Designing a nanobody against a bacterial DUF960 domain-containing protein

The nanobody covers a surface of this DUF960 domain-containing protein formed by a helix, a nearby strand and their adjoining loops. Aromatic and aliphatic side chains lie there among several acidic ones.

Target sequence: MFDDQKFLTRGVENEIPSWLINLMWHIVLTMEVEGKDCLQVFTLTKTPTGQHIIHEQEQPPYRYELDVPCDDAIDAKVFVIDDLTHSTMLLAEEY

Starting nanobody: QVQLQESGGGLVQPGGSLRLSCAASGSLSDLWVMGWYRQAPGKQREQVATIISYGSTSYADSVKGRFTISRDNAKNTVYLQMNSLKPEDTAVYYCNAFDPYDTDDGGTSWGQGTQVTVSS

Predicted complex (target, then binder):
């Protein structure tokens, strides 16, 4: 799961910095969990020092948080969805 | 683009400790993810621990409380302190580096591995 072709929407391409896109893909690919949900949720929040990232899935429950110092932090909610043939990264508002 | 050299593996009794080192040479951006993966004979490679250049860490459930990943940015080196070792920790341990700003080789580099064997 999440090991096939990767797509991102124009919304993600336009709004999310490339380093953060790459990091979110890496997080999904390397997450240590009993099984990956087809829906991965990222909550991205600006902080005074950079980017706060919350990564979650529902089944089985999983939550991971990290902070990355940067000067291009953003507020957004991002989904990564696997449909068995490919994975798509999209803004939650595009779902 | 970055070369990784693991060291510190060896033979240890159950309950013992080892410290693995992974030295990076070449270019890394200020933001990187490095980690340790392991592969036992006949098994797939699995994540053990990761660390982001700014200090955030993540661990596999099977090693939480026993293993600690740390970094020395001045030496471009990450460490894996392995305590309370069990026979199921026996594997080749690989260092991995990921640079989110570099996609030339998928942003990922692997070391050659260091053997850890836990047996009495």
């Amino acid at each position: 799961m999440f090991d096939d072709q990767k797509f991102l929407t124009r919304g993600v391409e336009n709004e999310i910095p490339s380093w953060l896109i790459n990091l979110m893909w890496h997080i999904v690919l390397t997450m240590e969990v009993e099984g990956k949900d087809c829906l991965q949720v990222f909550t991205l929040t600006k902080t005074p020092t950079g980017q706060h990232i919350i990564h979650e899935q529902e089944q089985p429950p999983y939550r991971y948080e990290l902070d990355v110092p940067c000067d291009d932090a953003i507020d957004a909610k991002v989904f990564v969805i696997d449909d068995l043939t490919h994975s798509t990264m999209l803004l939650a508002e595009e779902y | 683009q970055v070369q990784l050299q693991e060291s510190g593996g060896g033979l240890v009794q159950p309950g013992g400790s080892l410290r693995l080192s992974c030295a990076a040479s070449g270019s890394l951006s200020d933001l990187w993810v490095m980690g340790w993966y392991r592969q036992a004979p006949g098994k797939q490679r699995e994540q053990v621990a990761t660390i982001i250049s700014y200090g955030s860490t993540s661990y596999a459930d099977s090693v939480k409380g026993r293993f600690t990943i740390s970094r020395d940015n001045a030496k471009n080196t990450v460490y894996l302190q392995m305590n309370s070792l069990k026979p199921e920790d026996t594997a080749v341990y690989y260092c991995n580096a990921f640079d989110p700003y570099d996609t030339d080789d998928g942003g990922t580099s692997w070391g050659q591995g260091t053997q850890v064997t836990v047996s009495s």

All structures here are computed, and so is every verdict on whether a mutation strengthens binding, weakens it or leaves it alone. Residues are numbered sequentially along each chain, without an antibody numbering scheme. Mutations are always in the nanobody, and each design is built on and compared with the best so far, called the working design. At first this is the starting nanobody, for which no reliable binding pose emerges.

1. What does Y101R in CDR3 do? Prediction: The design is predicted to bind more tightly. A defined pose appears, with R101 against target W19. Arginine can lay its long, flat-ended side chain along an indole ring, and its charge may suit the acidic surroundings. This becomes the working design.

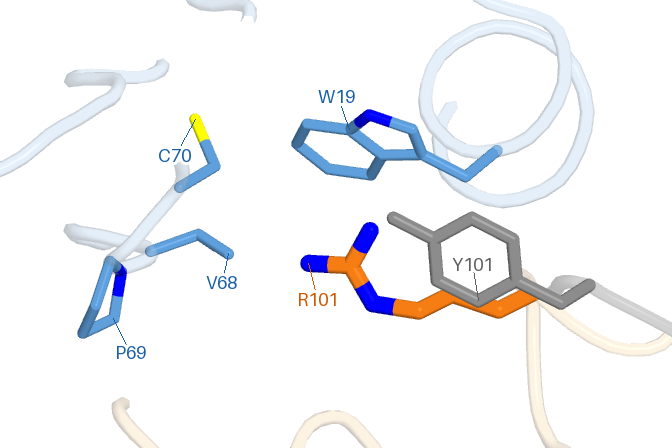
Y101R near target W19, V68, P69 and C70, with the old side chain gray, the new one orange and target residues blue. In every panel, a dashed line is a polar contact in that particular model; a bond that most other predictions lack is treated as absent in the text.

2. How does Y54G in CDR2 fare? Prediction: Weaker binding is expected. The tyrosine rests on target V68 and P69, whereas glycine makes no lasting contact. That nonpolar patch probably benefits from a side chain covering it, and Y54 stays.

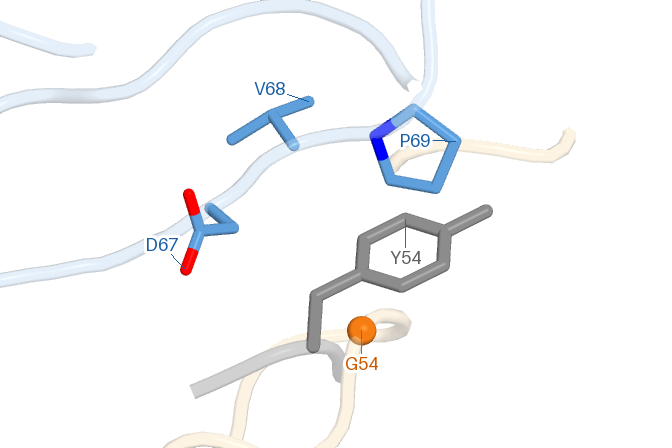
Y54G beside target D67, V68 and P69.

3. What follows from Y59F in CDR2 with F98R in CDR3? Prediction: Computed binding is about the same, although the pose differs. F98 lies against target N22 and H26, while R98 hydrogen-bonds to the backbone of target D67. Position 59 goes from grazing target E32 to a backbone hydrogen bond with target D71. One set of contacts seems to replace another, and neither mutation is kept.

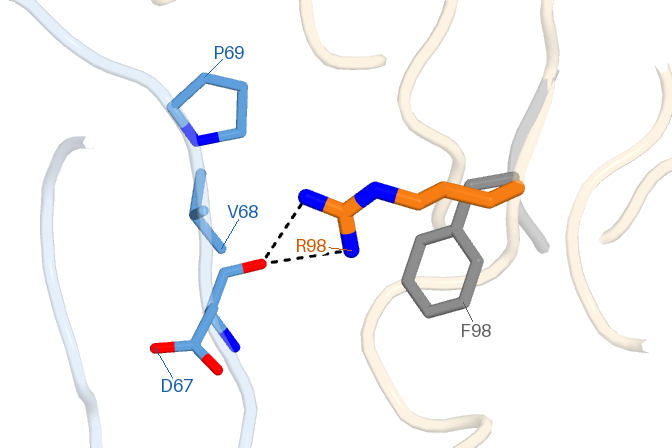
F98R near target D67, V68 and P69, with the old binder laid onto the new pose.

4. What about S58K in CDR2? Prediction: This design is modelled as binding more tightly. Serine only brushes target E32, but lysine packs against target Y64, and the nanobody's S56 gains a hydrogen bond to that tyrosine. Lysine's hydrocarbon stem plausibly supplies the reach that serine lacks. K58 is carried forward.

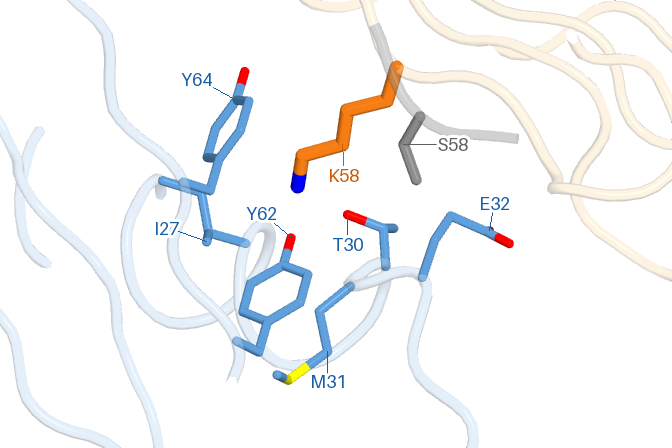
S58K with target E32, Y62, Y64 and their neighbours.

5. What happens with L31I in CDR1, S56R in CDR2 and P100L in CDR3? Prediction: The nanobody is predicted to bind much more weakly, with no dependable pose. In the working design, L31 touches target W19 and V68, S56 hydrogen-bonds to target Y64, and P100 meets target L23 while its backbone bonds to target N22. With three contact sites altered at once, the cause cannot be singled out. All three mutations are dropped.

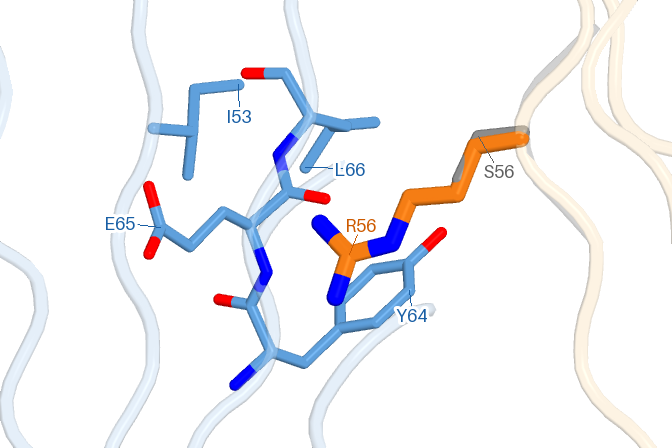
S56R near target Y64, E65 and L66, with the variant laid onto the earlier design's pose.

6. How do L31K in CDR1 and Y54I in CDR2 perform together? Prediction: Far weaker binding is expected, and the pose becomes uncertain. L31 normally sits against target W19 and V68, and Y54 against target V68 and P69. A charge on this nonpolar patch or the swap of a ring for a branched chain could be responsible. The working design stands.

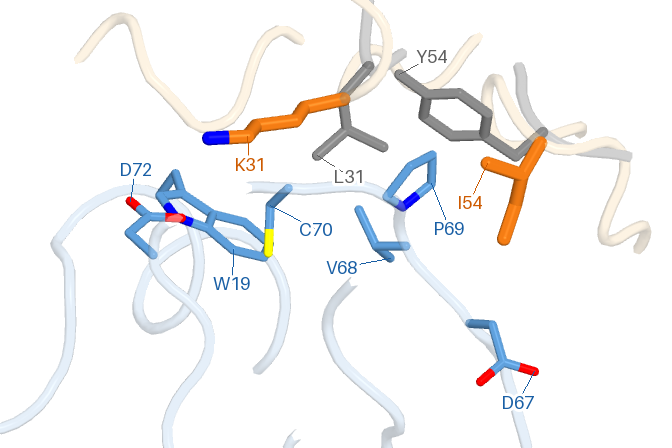
L31K and Y54I near target W19, V68 and P69.

7. What comes of V33I in CDR1 plus S56K in CDR2? Prediction: The pair is predicted to bind more tightly. K56 replaces serine's hydrogen bond to target Y64 with packing on the ring, and bonds to the backbone of target E65. Position 33 trades packing on target H26 for light contact with target L23 and H26, while the nanobody's P100 gains contact with target W19. The added packing may explain the gain, though neither mutation is tested alone. Both enter the working design.

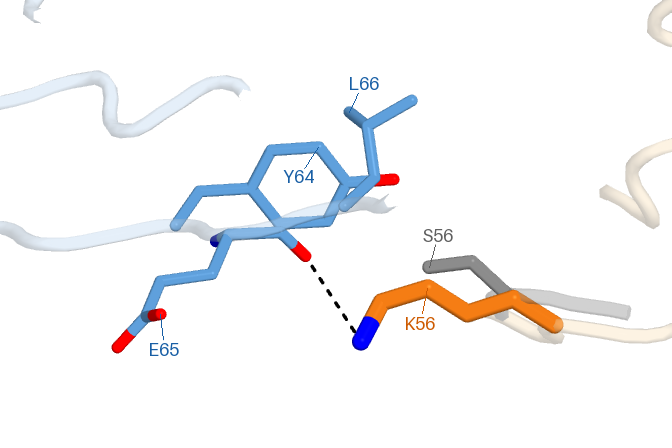
S56K beside target Y64, E65 and L66.

8. What is the effect of W32I in CDR1 with I52A and K56A in CDR2? Prediction: Tighter binding is computed. Position 32 has no persistent target contact before or after. A52 loses isoleucine's faint touch on target Y64 and L66, and A56 gives up lysine's packing and hydrogen bond. The nanobody's Q47 also loses a hydrogen bond to target E32, and its D61 comes near that like charge. These contacts do not explain the improvement. All three mutations are kept.

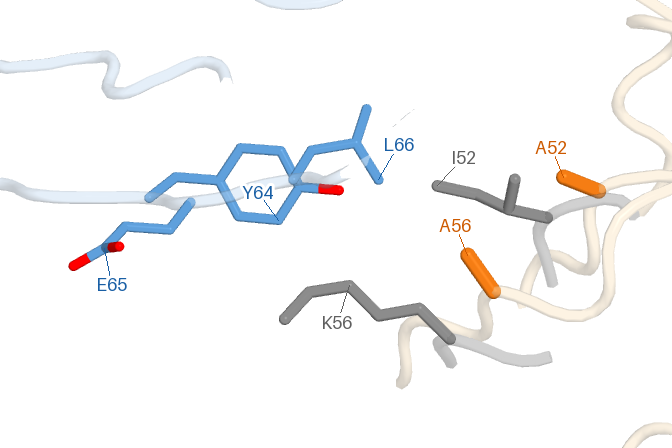
K56A and I52A beside target Y64, E65 and L66.

9. Where does Y59W in CDR2, with F98L and P100T in CDR3, lead? Prediction: The design is expected to bind far more weakly and has no trustworthy pose. Y59 only skims target E32, but F98 and P100 together cover target W19, N22, L23 and H26. Removing both rings from this helix face is a plausible cause, although the bulky tryptophan may contribute. None is retained.

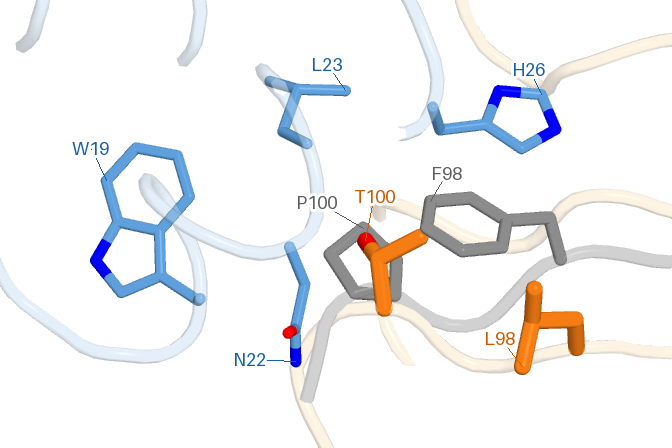
P100T and F98L at target W19, N22, L23 and H26.

10. What do the adjacent CDR2 mutations S53I and Y54K do? Prediction: The nanobody is modelled as binding more tightly, in a shifted pose. Position 53, previously without steady contact, now grazes target D67, V68 and P69. K54 lies on target D67 and P69, where tyrosine covered V68 and P69, so its stem can still do the packing while its charge may suit the aspartate. In the nanobody, I32 settles on target L23 and V68, I33 packs on target L23, L31 leaves target W19, and D61 moves away from target E32. The benefit may come from this overall reseating, and both mutations join the working design.

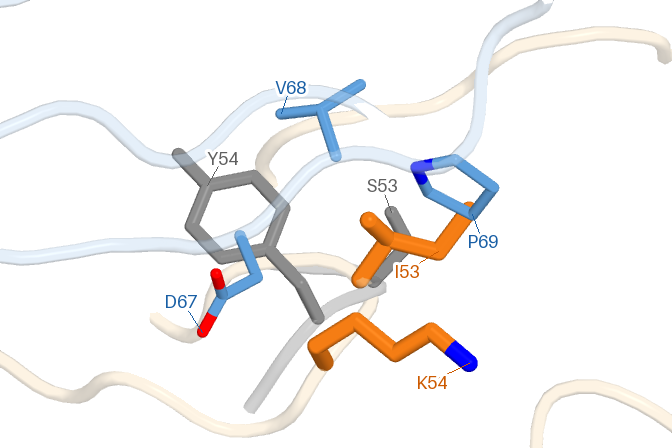
Y54K and S53I beside target D67, V68 and P69, with the old binder laid onto the new pose.

11. What does F98L in CDR3 do alone? Prediction: Binding is predicted to be much weaker. Leucine keeps phenylalanine's contacts with target L23 and H26 but misses target N22. The nanobody's Q47 loses hydrogen bonds to target T30 and E32, and its A56 leaves target Y64. New contacts from nanobody I32 to target W19 and K58 to target Y62 apparently do not compensate. The broad ring seems to seat the interface better than leucine can, so F98 stays.

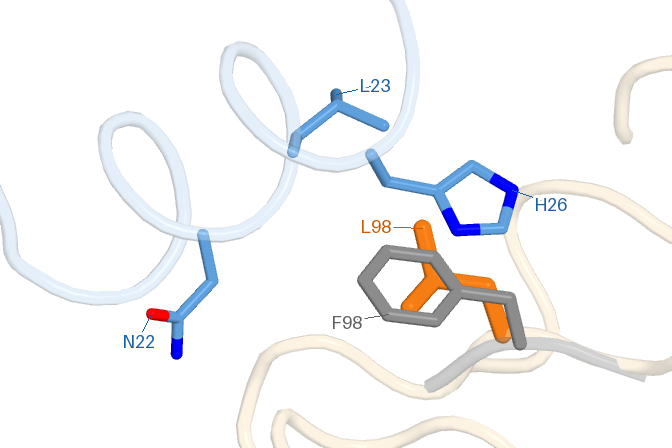
F98L against target N22, L23 and H26.

12. How does A56W in CDR2 fare with F98Y in CDR3? Prediction: Expected binding is far weaker, and no convincing pose remains. A56 in the working design fits against target Y64 and L66, where tryptophan may be too large. Tyrosine adds a hydroxyl to the ring lying on target N22, L23 and H26. Either could disturb the fit, and both are discarded.

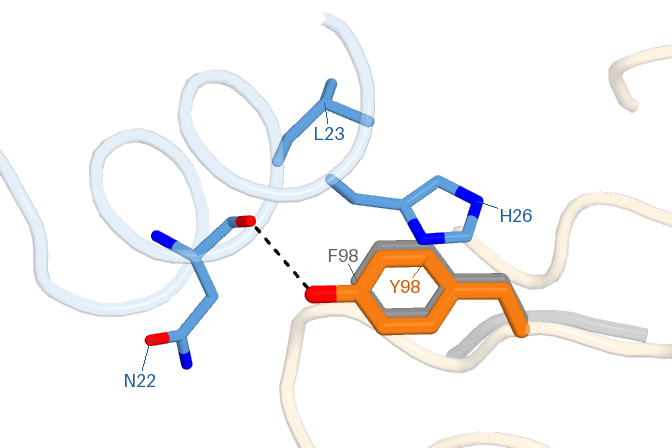
F98Y near target N22, L23 and H26.

13. And F98Y in CDR3 with A52M in CDR2? Prediction: This design is also predicted to bind much more weakly. M52 touches target L66, as alanine does. Y98 hydrogen-bonds to the backbone of target N22 and stays on target H26, but loses target L23. The nanobody's I32 and I33 also leave that leucine, and I32 leaves target V68, while its L31 returns to target W19 and V68. Uncovering target L23 may cost more than the new bond repays, though either mutation could cause it. Neither is adopted.

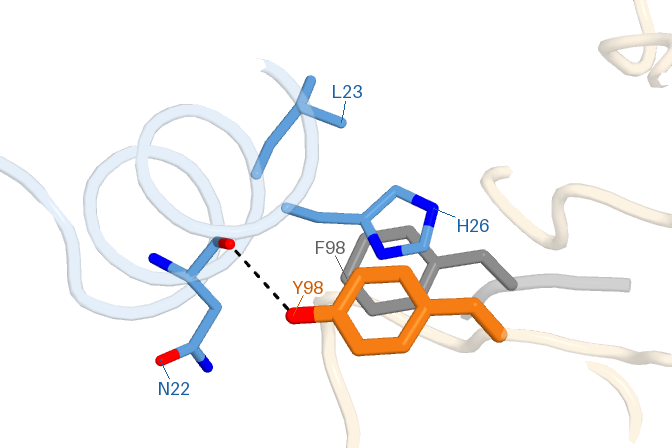
F98Y with target N22, L23 and H26.

14. What results from K58F in CDR2 and R101M in CDR3? Prediction: Far weaker binding is computed, without a reliable pose. K58 packs on target Y64, and R101 both rests on target W19 and forms a salt bridge with target D72. The mutations remove two positive charges facing an acidic target, which may matter more than any nonpolar surface they add. The working design is unchanged.

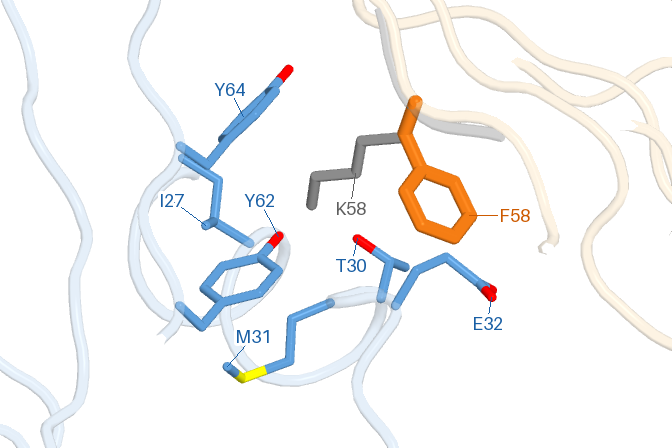
K58F near target E32, Y62 and Y64, with the variant laid onto the earlier design's pose.

15. What happens when I33T in CDR1 accompanies Y59L in CDR2? Prediction: The design is expected to bind much more weakly, and its pose shifts. Threonine gives up isoleucine's packing on target L23 and only grazes target H26, while L59 loses tyrosine's slight touch on target E32. Nanobody K58 gains contact with target E32, but I32 leaves target L23 and V68, and Q47 loses its bond to the target T30 backbone. A smaller, polar residue at 33 may loosen the nonpolar cluster, though Y59L could share the responsibility. Both are set aside.

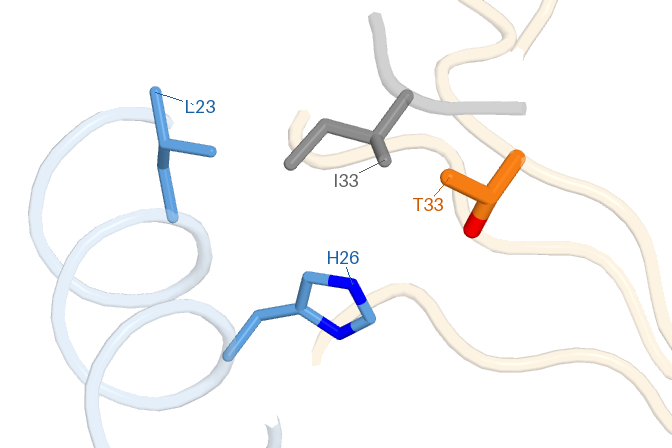
I33T beside target L23 and H26.

16. What does R101Q in CDR3 change? Prediction: The nanobody is predicted to bind more weakly. Glutamine hardly reaches target W19 and cannot form arginine's salt bridge with target D72, although nanobody K58 gains a hydrogen bond to target Y62. Both length and charge appear useful at 101, and arginine stays.

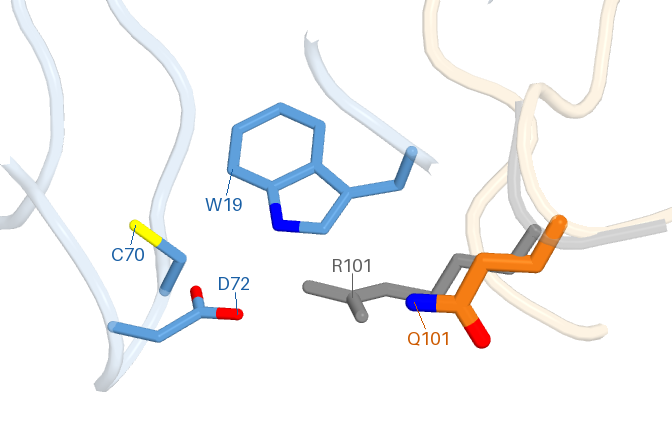
R101Q near target W19, C70 and D72.

The best design overall is design 10, which carries W32I, V33I, I52A, S53I, Y54K, S56A, S58K and Y101R relative to the start. It is predicted to bind far more tightly than the starting nanobody, with a confidently modelled interface.

Final nanobody: QVQLQESGGGLVQPGGSLRLSCAASGSLSDLIIMGWYRQAPGKQREQVATIAIKGATKYADSVKGRFTISRDNAKNTVYLQMNSLKPEDTAVYYCNAFDPRDTDDGGTSWGQGTQVTVSS

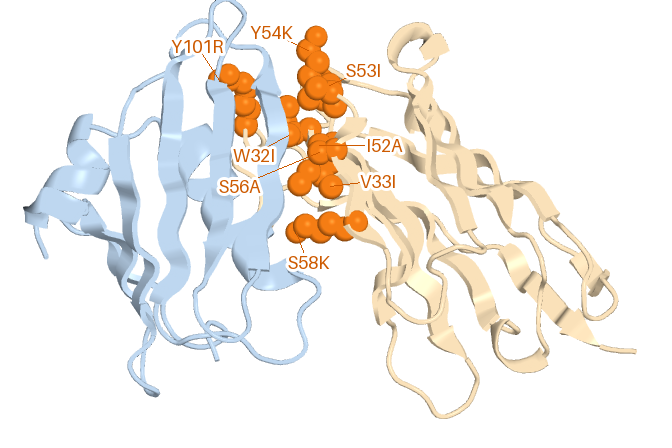
The whole final complex, with the target pale blue, the binder pale orange and side chains that differ from the start as orange spheres.

On the target's helix, the predictions favor close nonpolar packing around L23, supplied by the nanobody's I32, I33, F98 and P100. Position 98 does best as phenylalanine in this pose, spanning target N22, L23 and H26. Position 101 favors arginine, which both covers target W19 and pairs with target D72.

Along the target's strand, the predictions favor lysines at nanobody 54 and 58, lying on target D67 and P69 and on target Y64 respectively. Small alanines at 52 and 56 fit against target L66, though their benefit is not isolated. The framework's Q47 adds hydrogen bonds to target T30 and E32, while its D61 remains near the like charge of target E34.

The single mutations argue against glycine at nanobody 54, leucine at 98 and glutamine at 101. The combined mutations suggest, less certainly, avoiding bulky residues at 52 and 56, tyrosine at 98, a polar residue at 33 and replacement of the proline at 100.